Side-chain replacements in a minibinder against a Panacea domain protein

The binder covered a mostly helical surface of the Antitoxin SocA-like Panacea domain-containing protein from Lactobacillaceae, where nonpolar side chains lay among charged and polar ones beside a short stretch of loop. The binder was an 84-residue minibinder that faced this surface with its second and third helices. All structures and binding outcomes described here came from computation, and none from experiment.

Target sequence: MTMFDAKQIANWFLAKHKAMMIEDDAIDPMTQMKLHKLLYYAQGVYLAVSDDRLFSNDILHWDHGPVVEEVFQEYKGRKSIDDDITEHQLSDFRTVNSDEMVNSVLEAVYDKYAEYSGSQLRNMTHSERPWMETKHNEVIPVELIRDYFKSEVVE

Starting binder sequence: SLDEASKETDKAVEAERNSPKKQKQILTYAMLRFDVTASESKGIEDAAEEAGETETAEEAAETVEKAEKYDEKYKQAYKKVKAQ

Structure prediction before any mutation:
């Protein structure tokens, strides 16, 4: 029952990361590359634990790893995303967190993956079946993501 | 502590009484801090309940409740500044 727009999930990560930056000035701003990888891992973990999509948007195979096109267009031309958090983004954070399973998945994904750089995450995705088995600029099949994450990441 | 974070927020907002723009920024960050604390503590509460860690679960639940109360406080304060 909790299928979001990927921009809402992106706003969750942007809000979470900004809060971490406020508490620790050694933490660098979110990069667009890292944001896309966090979205990919969030979708994959959620598929593995729930068999449902976290967000409705497709994830595409691009040269630099999995990408959500709608989020890319939102931040086109931006390498670093260091804007102040808006009221709308906070509202999305709250809305997404109202689902307890989604809250748990996103916190776990952030804890595990956000310590890596965008480049490190990109390289990780390049060695994973979903990206490797999908052709350039094609949609990475949801079933492939789910099956990979069930066998290699969650279980 | 959450109480200390709230005190710091109130002080900073008062210091910027002549700048609604800066007040909104301070309040947005306060809401963010309390929202994130609640999010993290809900995760801790759930994990502790599954592990049978009753004291940890109770402490996490209290943190959630307090963080949500402060978040609501600053959401209302933000609305007042925005209406100016």
């Amino acid at each position: 029952m909790t299928m979001f727009d990927a921009k809402q999930i992106a706003n969750w990560f942007l809000a979470k990361h900004k809060a971490m930056m406020i508490e620790d000035d050694a933490i660098d701003p979110m990069t667009q590359m890292k944001l896309h990888k966090l979205l990919y891992y969030a979708q994959g973990v959620y598929l593995a634990v729930s068999d449902d999509r976290l967000f409705s948007n497709d994830i595409l195979h691009w040269d630099h790893g999995p990408v959500v096109e709608e989020v890319f267009q939102e931040y086109k031309g931006r390498k670093s995303i260091d804007d102040d958090i808006t009221e709308h983004q906070l509202s999305d954070f709250r809305t997404v967190n109202s689902d307890e399973m989604v809250n748990s998945v996103l916190e776990a994904v952030y804890d595990k993956y956000a310590e890596y750089s965008g480049s490190q995450l990109r390289n990780m995705t390049h060695s994973e079946r979903p990206w490797m088995e999908t052709k350039h600029n094609e949609v990475i099949p949801v079933e492939l993501i789910r099956d990979y994450f069930k066998s290699e990441v969650v279980e | 502590s959450l109480d200390e974070a709230s005190k710091e927020t109130d002080k900073a907002v008062e210091a910027e009484r002549n700048s609604p723009k800066k007040q909104k920024q301070i309040l947005t960050y306060a809401m963010l801090r309390f929202d994130v604390t609640a999010s993290e503590s809900k995760g801790i509460e759930d994990a502790a309940e599954e592990a049978g860690e009753t004291e940890t679960a109770e402490e996490a639940a209290e943190t959630v409740e307090k963080a949500e109360k402060y978040d609501e406080k600053y959401k209302q304060a933000y609305k007042k500044v925005k209406a100016q």

The first variant was R33F+E45R, both in helix 2. Binder Arg33 had formed a salt bridge with target Glu23, while binder Glu45 had no lasting contact. Predicted affinity rose, and the variant became the running best. Phe33 only grazed Glu23, and Arg45 formed a salt bridge with target Glu100. Binder Gln25 also gained a hydrogen bond to target Asp84, and binder Tyr78 settled against target Glu87. These contacts may have helped, but neither replacement could be credited alone.

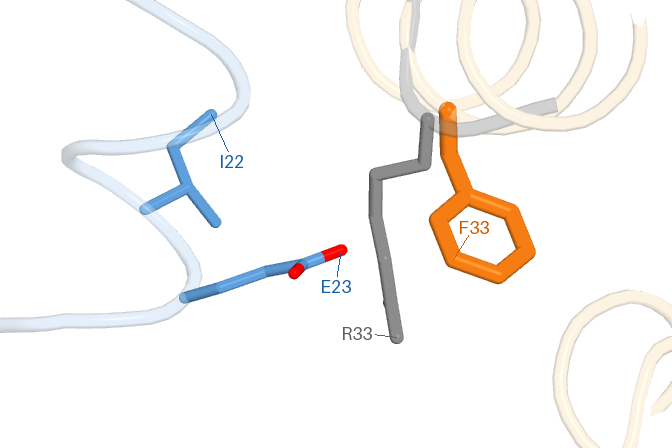
R33F is shown near target Ile22 and Glu23, with the old side chain gray, the new one orange and target residues blue. Only one of the repeated predictions is pictured each time, with dashes for its possible hydrogen bonds; the description keeps to bonds found in a majority of the models.

V36Q changed a helix 2 valine that rested against target Lys16, Ala19 and Phe93. The replacement was predicted to weaken binding greatly and was dropped. The model found no reliable placement for the binder, probably because a longer, polar side chain did not suit this close, largely nonpolar contact.

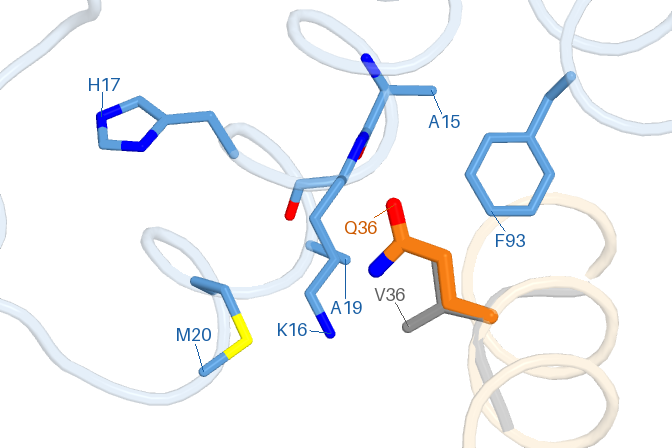
V36Q is laid onto the earlier design's pose, near target Lys16, Ala19 and Phe93.

One turn along, S39L replaced a serine that touched target Phe93 and hydrogen-bonded to target Asn97, Asn103 and Glu107. Predicted affinity fell steeply, so the serine stayed. No convincing complex emerged. Leucine has no hydroxyl to make the side-chain hydrogen bonds, and its bulk likely crowded the site.

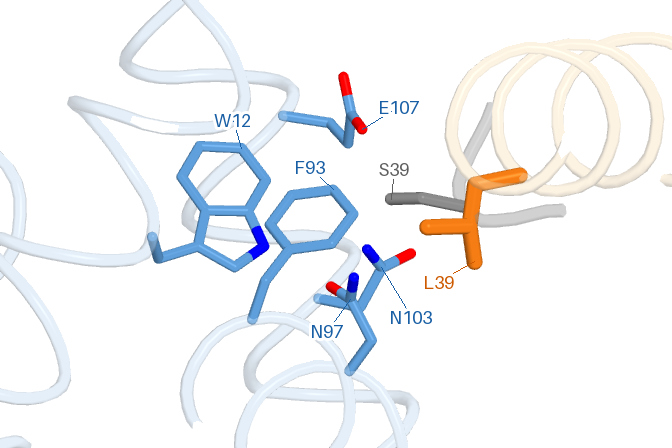
S39L is shown with target Trp12, Phe93, Asn97, Asn103 and Glu107.

Binder Leu32, which lay against target Ala15, Lys18, Ala19 and Leu90, was changed in L32V. This variant was predicted to bind more weakly than the running best and was set aside. The binder sat differently, with Val32 against target Ala19, Ile85 and Leu90. The shorter side chain apparently could not span the patch that leucine had filled.

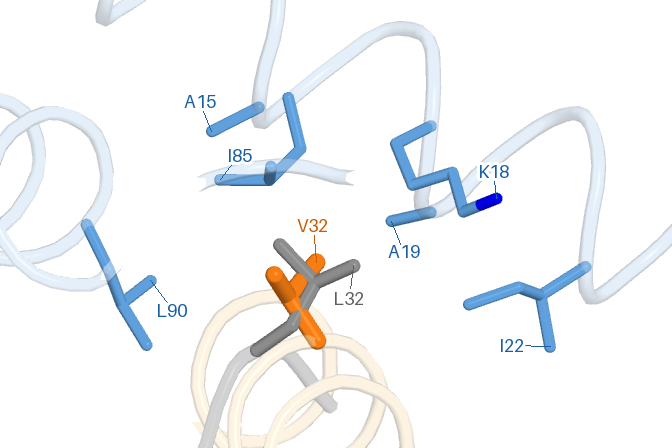
L32V appears among target Ala15, Lys18, Ala19, Ile85 and Leu90.

M31Y replaced a helix 2 methionine that leaned on target Leu90. The change was predicted to be harmful and was not kept. In an altered pose, Tyr31 contacted target Ala19 and Ile22 and hydrogen-bonded to the Ala19 backbone. These new contacts seemingly did not make up for leaving the earlier arrangement.

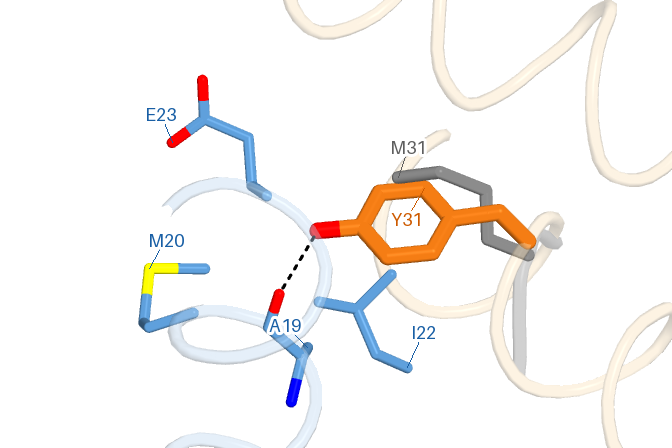
M31Y is shown near target Ala19 and Ile22, with the old binder laid onto the new pose.

M31F exchanged the same methionine, next to target Leu90, for phenylalanine. By the model, this variant was less likely to bind, and Met31 remained. The binder again shifted, bringing the ring against target Ala19 and Ile22. Since both aromatic residues behaved alike, the rigid ring was a likelier cause than the tyrosine hydroxyl.

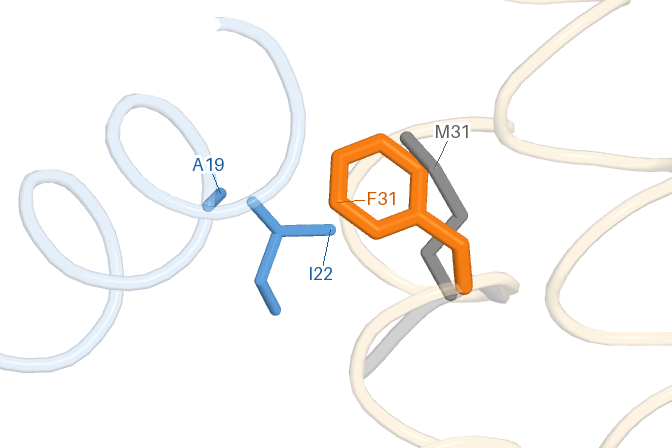
M31F is shown beside target Ala19 and Ile22, with the old binder overlaid on the new pose.

E40I removed a helix 2 glutamate that formed a salt bridge with target Lys16 but also lay near the like charge of target Glu107. Predicted affinity was about unchanged, and the running best stood. Ile40 touched target Glu87 in a different pose. The glutamate's attraction and repulsion may have roughly cancelled, although the changed pose made that reading uncertain.

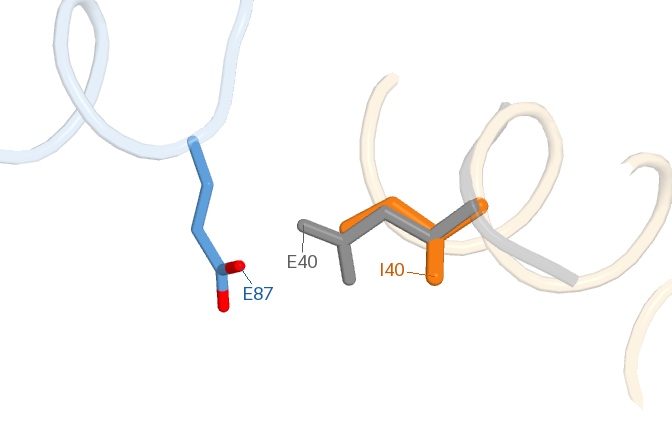
E40I appears with target Glu87, the old binder being laid onto the new pose.

R45N replaced the binder arginine that paired with target Glu100. It was predicted to be harmless but offered no clear gain, so Arg45 was retained. Asn45 made no persistent contact with the target. The salt bridge therefore seemed to matter little, suggesting that the earlier gain came from R33F or from removing Glu45.

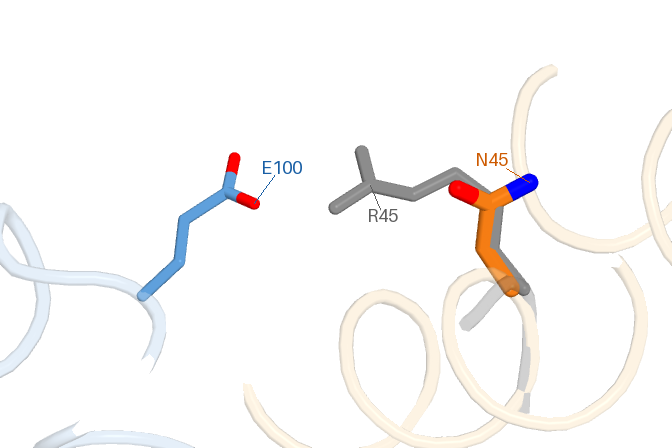
R45N is shown with target Glu100.

S39N put a polar amide in place of the binder serine that bonded to target Asn97, Asn103 and Glu107. The variant was predicted to bind far more weakly and was discarded. It could not be placed on the target with confidence. Together with S39L, this suggested that polarity was not enough and that the site needed serine's small size or its hydroxyl geometry.

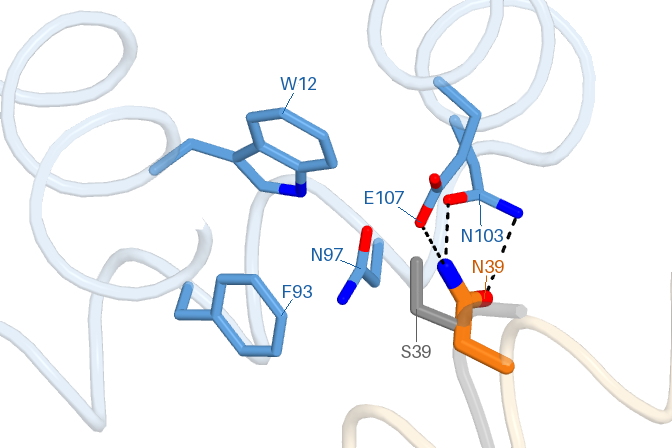
S39N appears among target Trp12, Phe93, Asn97, Asn103 and Glu107.

L32F introduced a ring where the binder leucine met target Ala15, Lys18, Ala19 and Leu90. A large fall in predicted affinity followed, and Leu32 was kept. The model gave no dependable pose. With valine also disfavored, the patch appeared to select for leucine's size and shape as well as its nonpolar character.

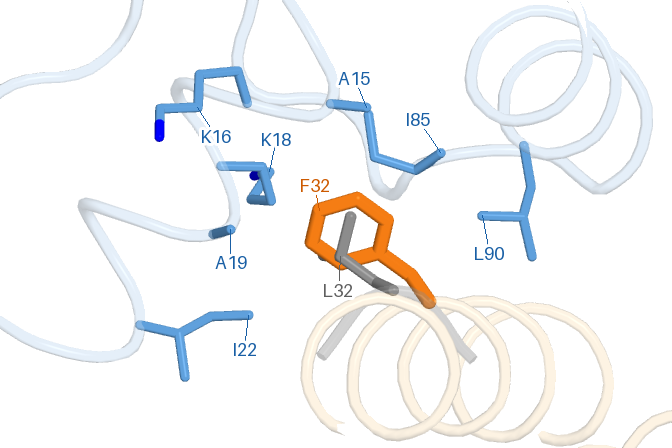
L32F is shown with target Ala15, Lys18, Ala19 and Leu90.

G43H added a side chain at a helix 2 glycine that had no stable contact with the target. The replacement was predicted to strengthen binding and joined the running best. His43 hydrogen-bonded to target Ser104 and lay against target Glu107. It probably extended the interface onto unused surface, and replacing a flexible glycine may also have steadied the helix.

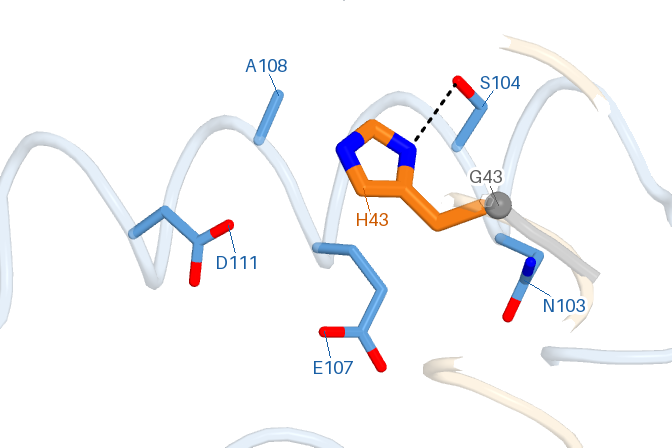
G43H is shown near target Asn103, Ser104, Glu107 and Ala108.

Q25F+L32F changed binder Gln25, then in only light contact with target Asp84, along with the leucine that met target Ala15, Lys18, Ala19 and Leu90. By the model, the pair was much less likely to bind, and neither replacement was carried forward. No trustworthy pose was obtained. L32F alone had done the same and could account for the loss, leaving the effect of Q25F unknown.

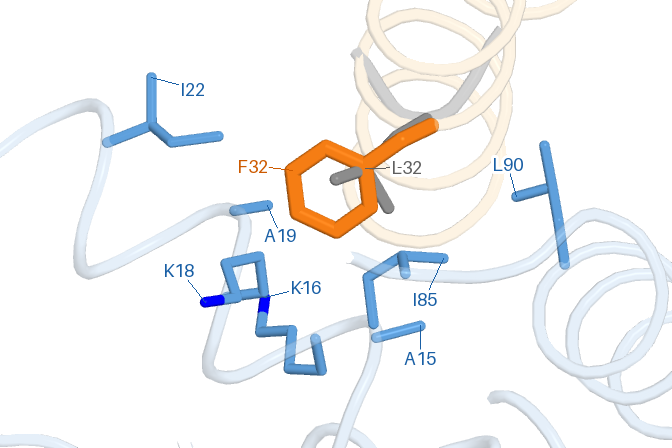
L32F from the double variant is laid onto the earlier design's pose, near target Ala15, Lys18, Ala19 and Leu90.

D46A removed a helix 2 aspartate that sat close to another negative charge, target Glu100. The variant was predicted to bind more tightly and became the running best. Ala46 merely brushed target Glu100 and Ser104, so relief of repulsion was a likelier explanation than new packing. Alanine's preference for helices may have contributed.

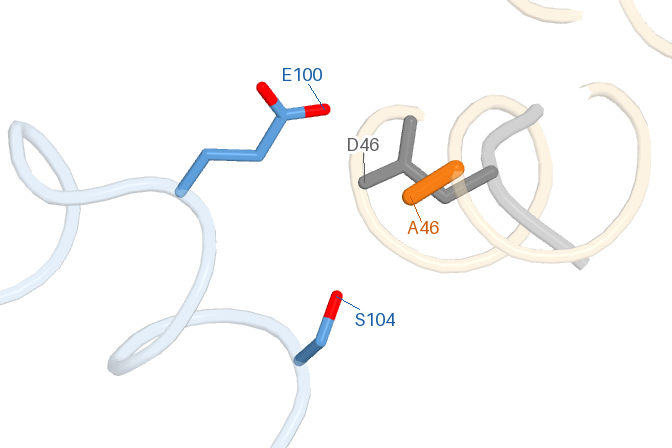
D46A appears beside target Glu100 and Ser104.

E40K reversed the charge of the binder glutamate that paired with target Lys16 and lay near target Glu107. Predicted affinity held roughly level, and Glu40 stayed. Lys40 made only glancing contact with those two residues. As with E40I, losing an attraction and a repulsion together may have left little net effect.

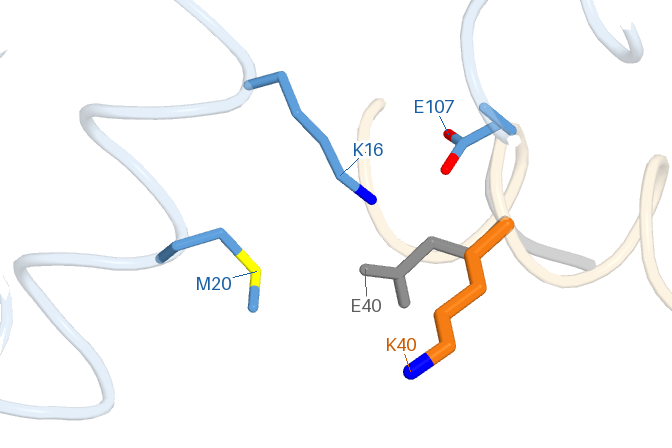
E40K is shown with target Lys16, Met20 and Glu107.

D35N neutralized a helix 2 aspartate that lay against target Phe93 and Arg94 and formed a salt bridge with the arginine. This was predicted to be severely harmful and was rejected. Asn35 touched target Ile22 instead. Binder Gln25 lost its hydrogen bond to target Asp84, and binder Tyr29 lost its packing against target Lys18 and Asp84. Because asparagine is nearly the same size as aspartate, the charge pair with Arg94 probably helped hold the helix in register.

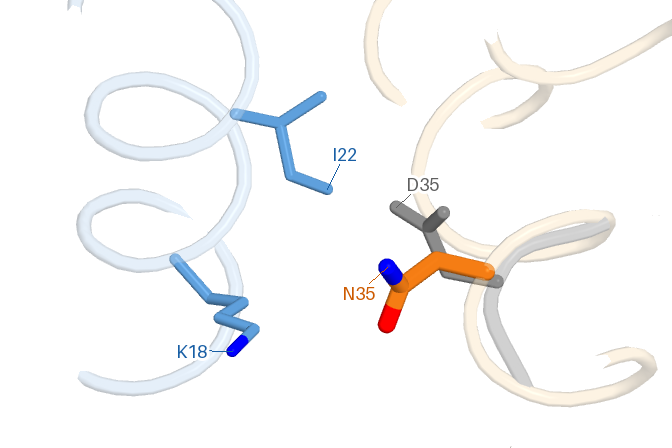
D35N is shown near target Lys18 and Ile22, with the old binder laid onto the new pose.

In helix 3, K75Q replaced a lysine whose positive charge lay near target Arg94. Predicted affinity rose, and the replacement entered the running best. Gln75 rested against Arg94, and binder Tyr29 gained contact with target Ile85. A neutral side chain could presumably approach the arginine without the repulsion that lysine incurred.

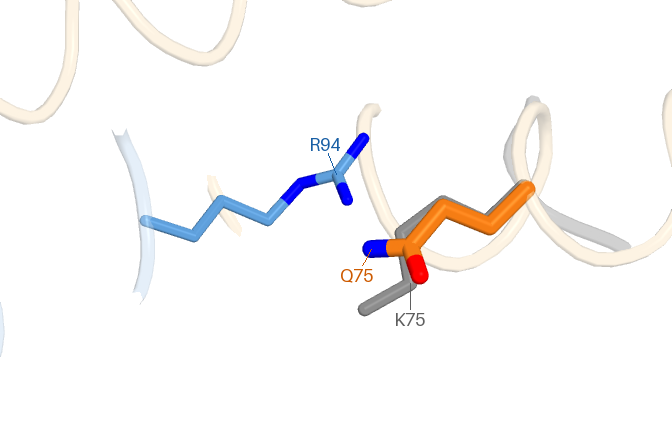
K75Q appears next to target Arg94.

E40D shortened the binder glutamate near target Lys16 and Glu107 while keeping its charge. The change was predicted to weaken binding and was not adopted. Asp40 made a backbone hydrogen bond with Glu107 and remained near its negative charge, but the salt bridge to Lys16 was gone. Binder Thr28 and Tyr29 lost contact with target Ile85, and binder His43 lost its hydrogen bond to target Ser104. Unlike isoleucine or lysine, aspartate apparently gave up the attraction while keeping the repulsion.

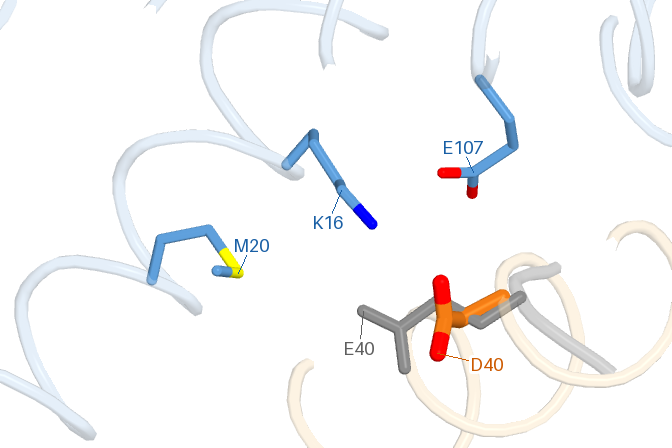
E40D is shown with target Lys16, Met20 and Glu107.

The best design overall carried R33F+G43H+E45R+D46A+K75Q. It was predicted to bind far more tightly than the starting binder, and its interface was modelled with confidence.

Final binder sequence: SLDEASKETDKAVEAERNSPKKQKQILTYAMLFFDVTASESKHIRAAAEEAGETETAEEAAETVEKAEKYDEKYQQAYKKVKAQ

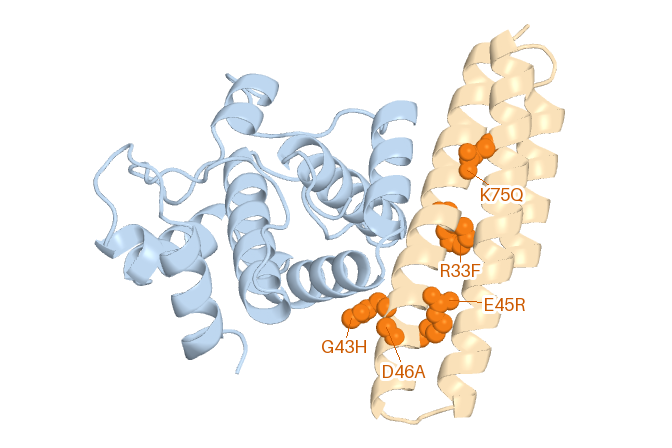
The whole final complex is shown with the target pale blue, the binder pale orange and the side chains that differ from the start as orange spheres.

The predictions favored a binder anchored by four residues on helix 2. Leu32 supplied a medium-sized aliphatic side chain for the patch around target Ala15, Ala19 and Leu90, and Val36 a compact nonpolar one beside target Phe93. Binder Asp35 offered a negative charge to target Arg94, while binder Ser39 fitted a small hydroxyl among target Asn97, Asn103 and Glu107. Around this core, the model preferred histidine to glycine at binder position 43, within reach of target Ser104, and neutral residues at binder positions 46 and 75. Binder Thr28, Tyr29, Asp71 and Tyr78 also contacted the target, but their importance was not tested.

The predictions disfavored aromatic rings at binder positions 31 and 32, a shorter side chain at 32, loss of charge at 35, a long polar residue at 36, larger residues at 39 and aspartate at 40. They also argued against placing like charges beside target Arg94 and Glu100, although binder Glu49 still lay near the latter. Salt bridges were not equally valuable: those from binder positions 40 and 45 could be given up at little predicted cost, whereas the one from Asp35 appeared to be the one to preserve.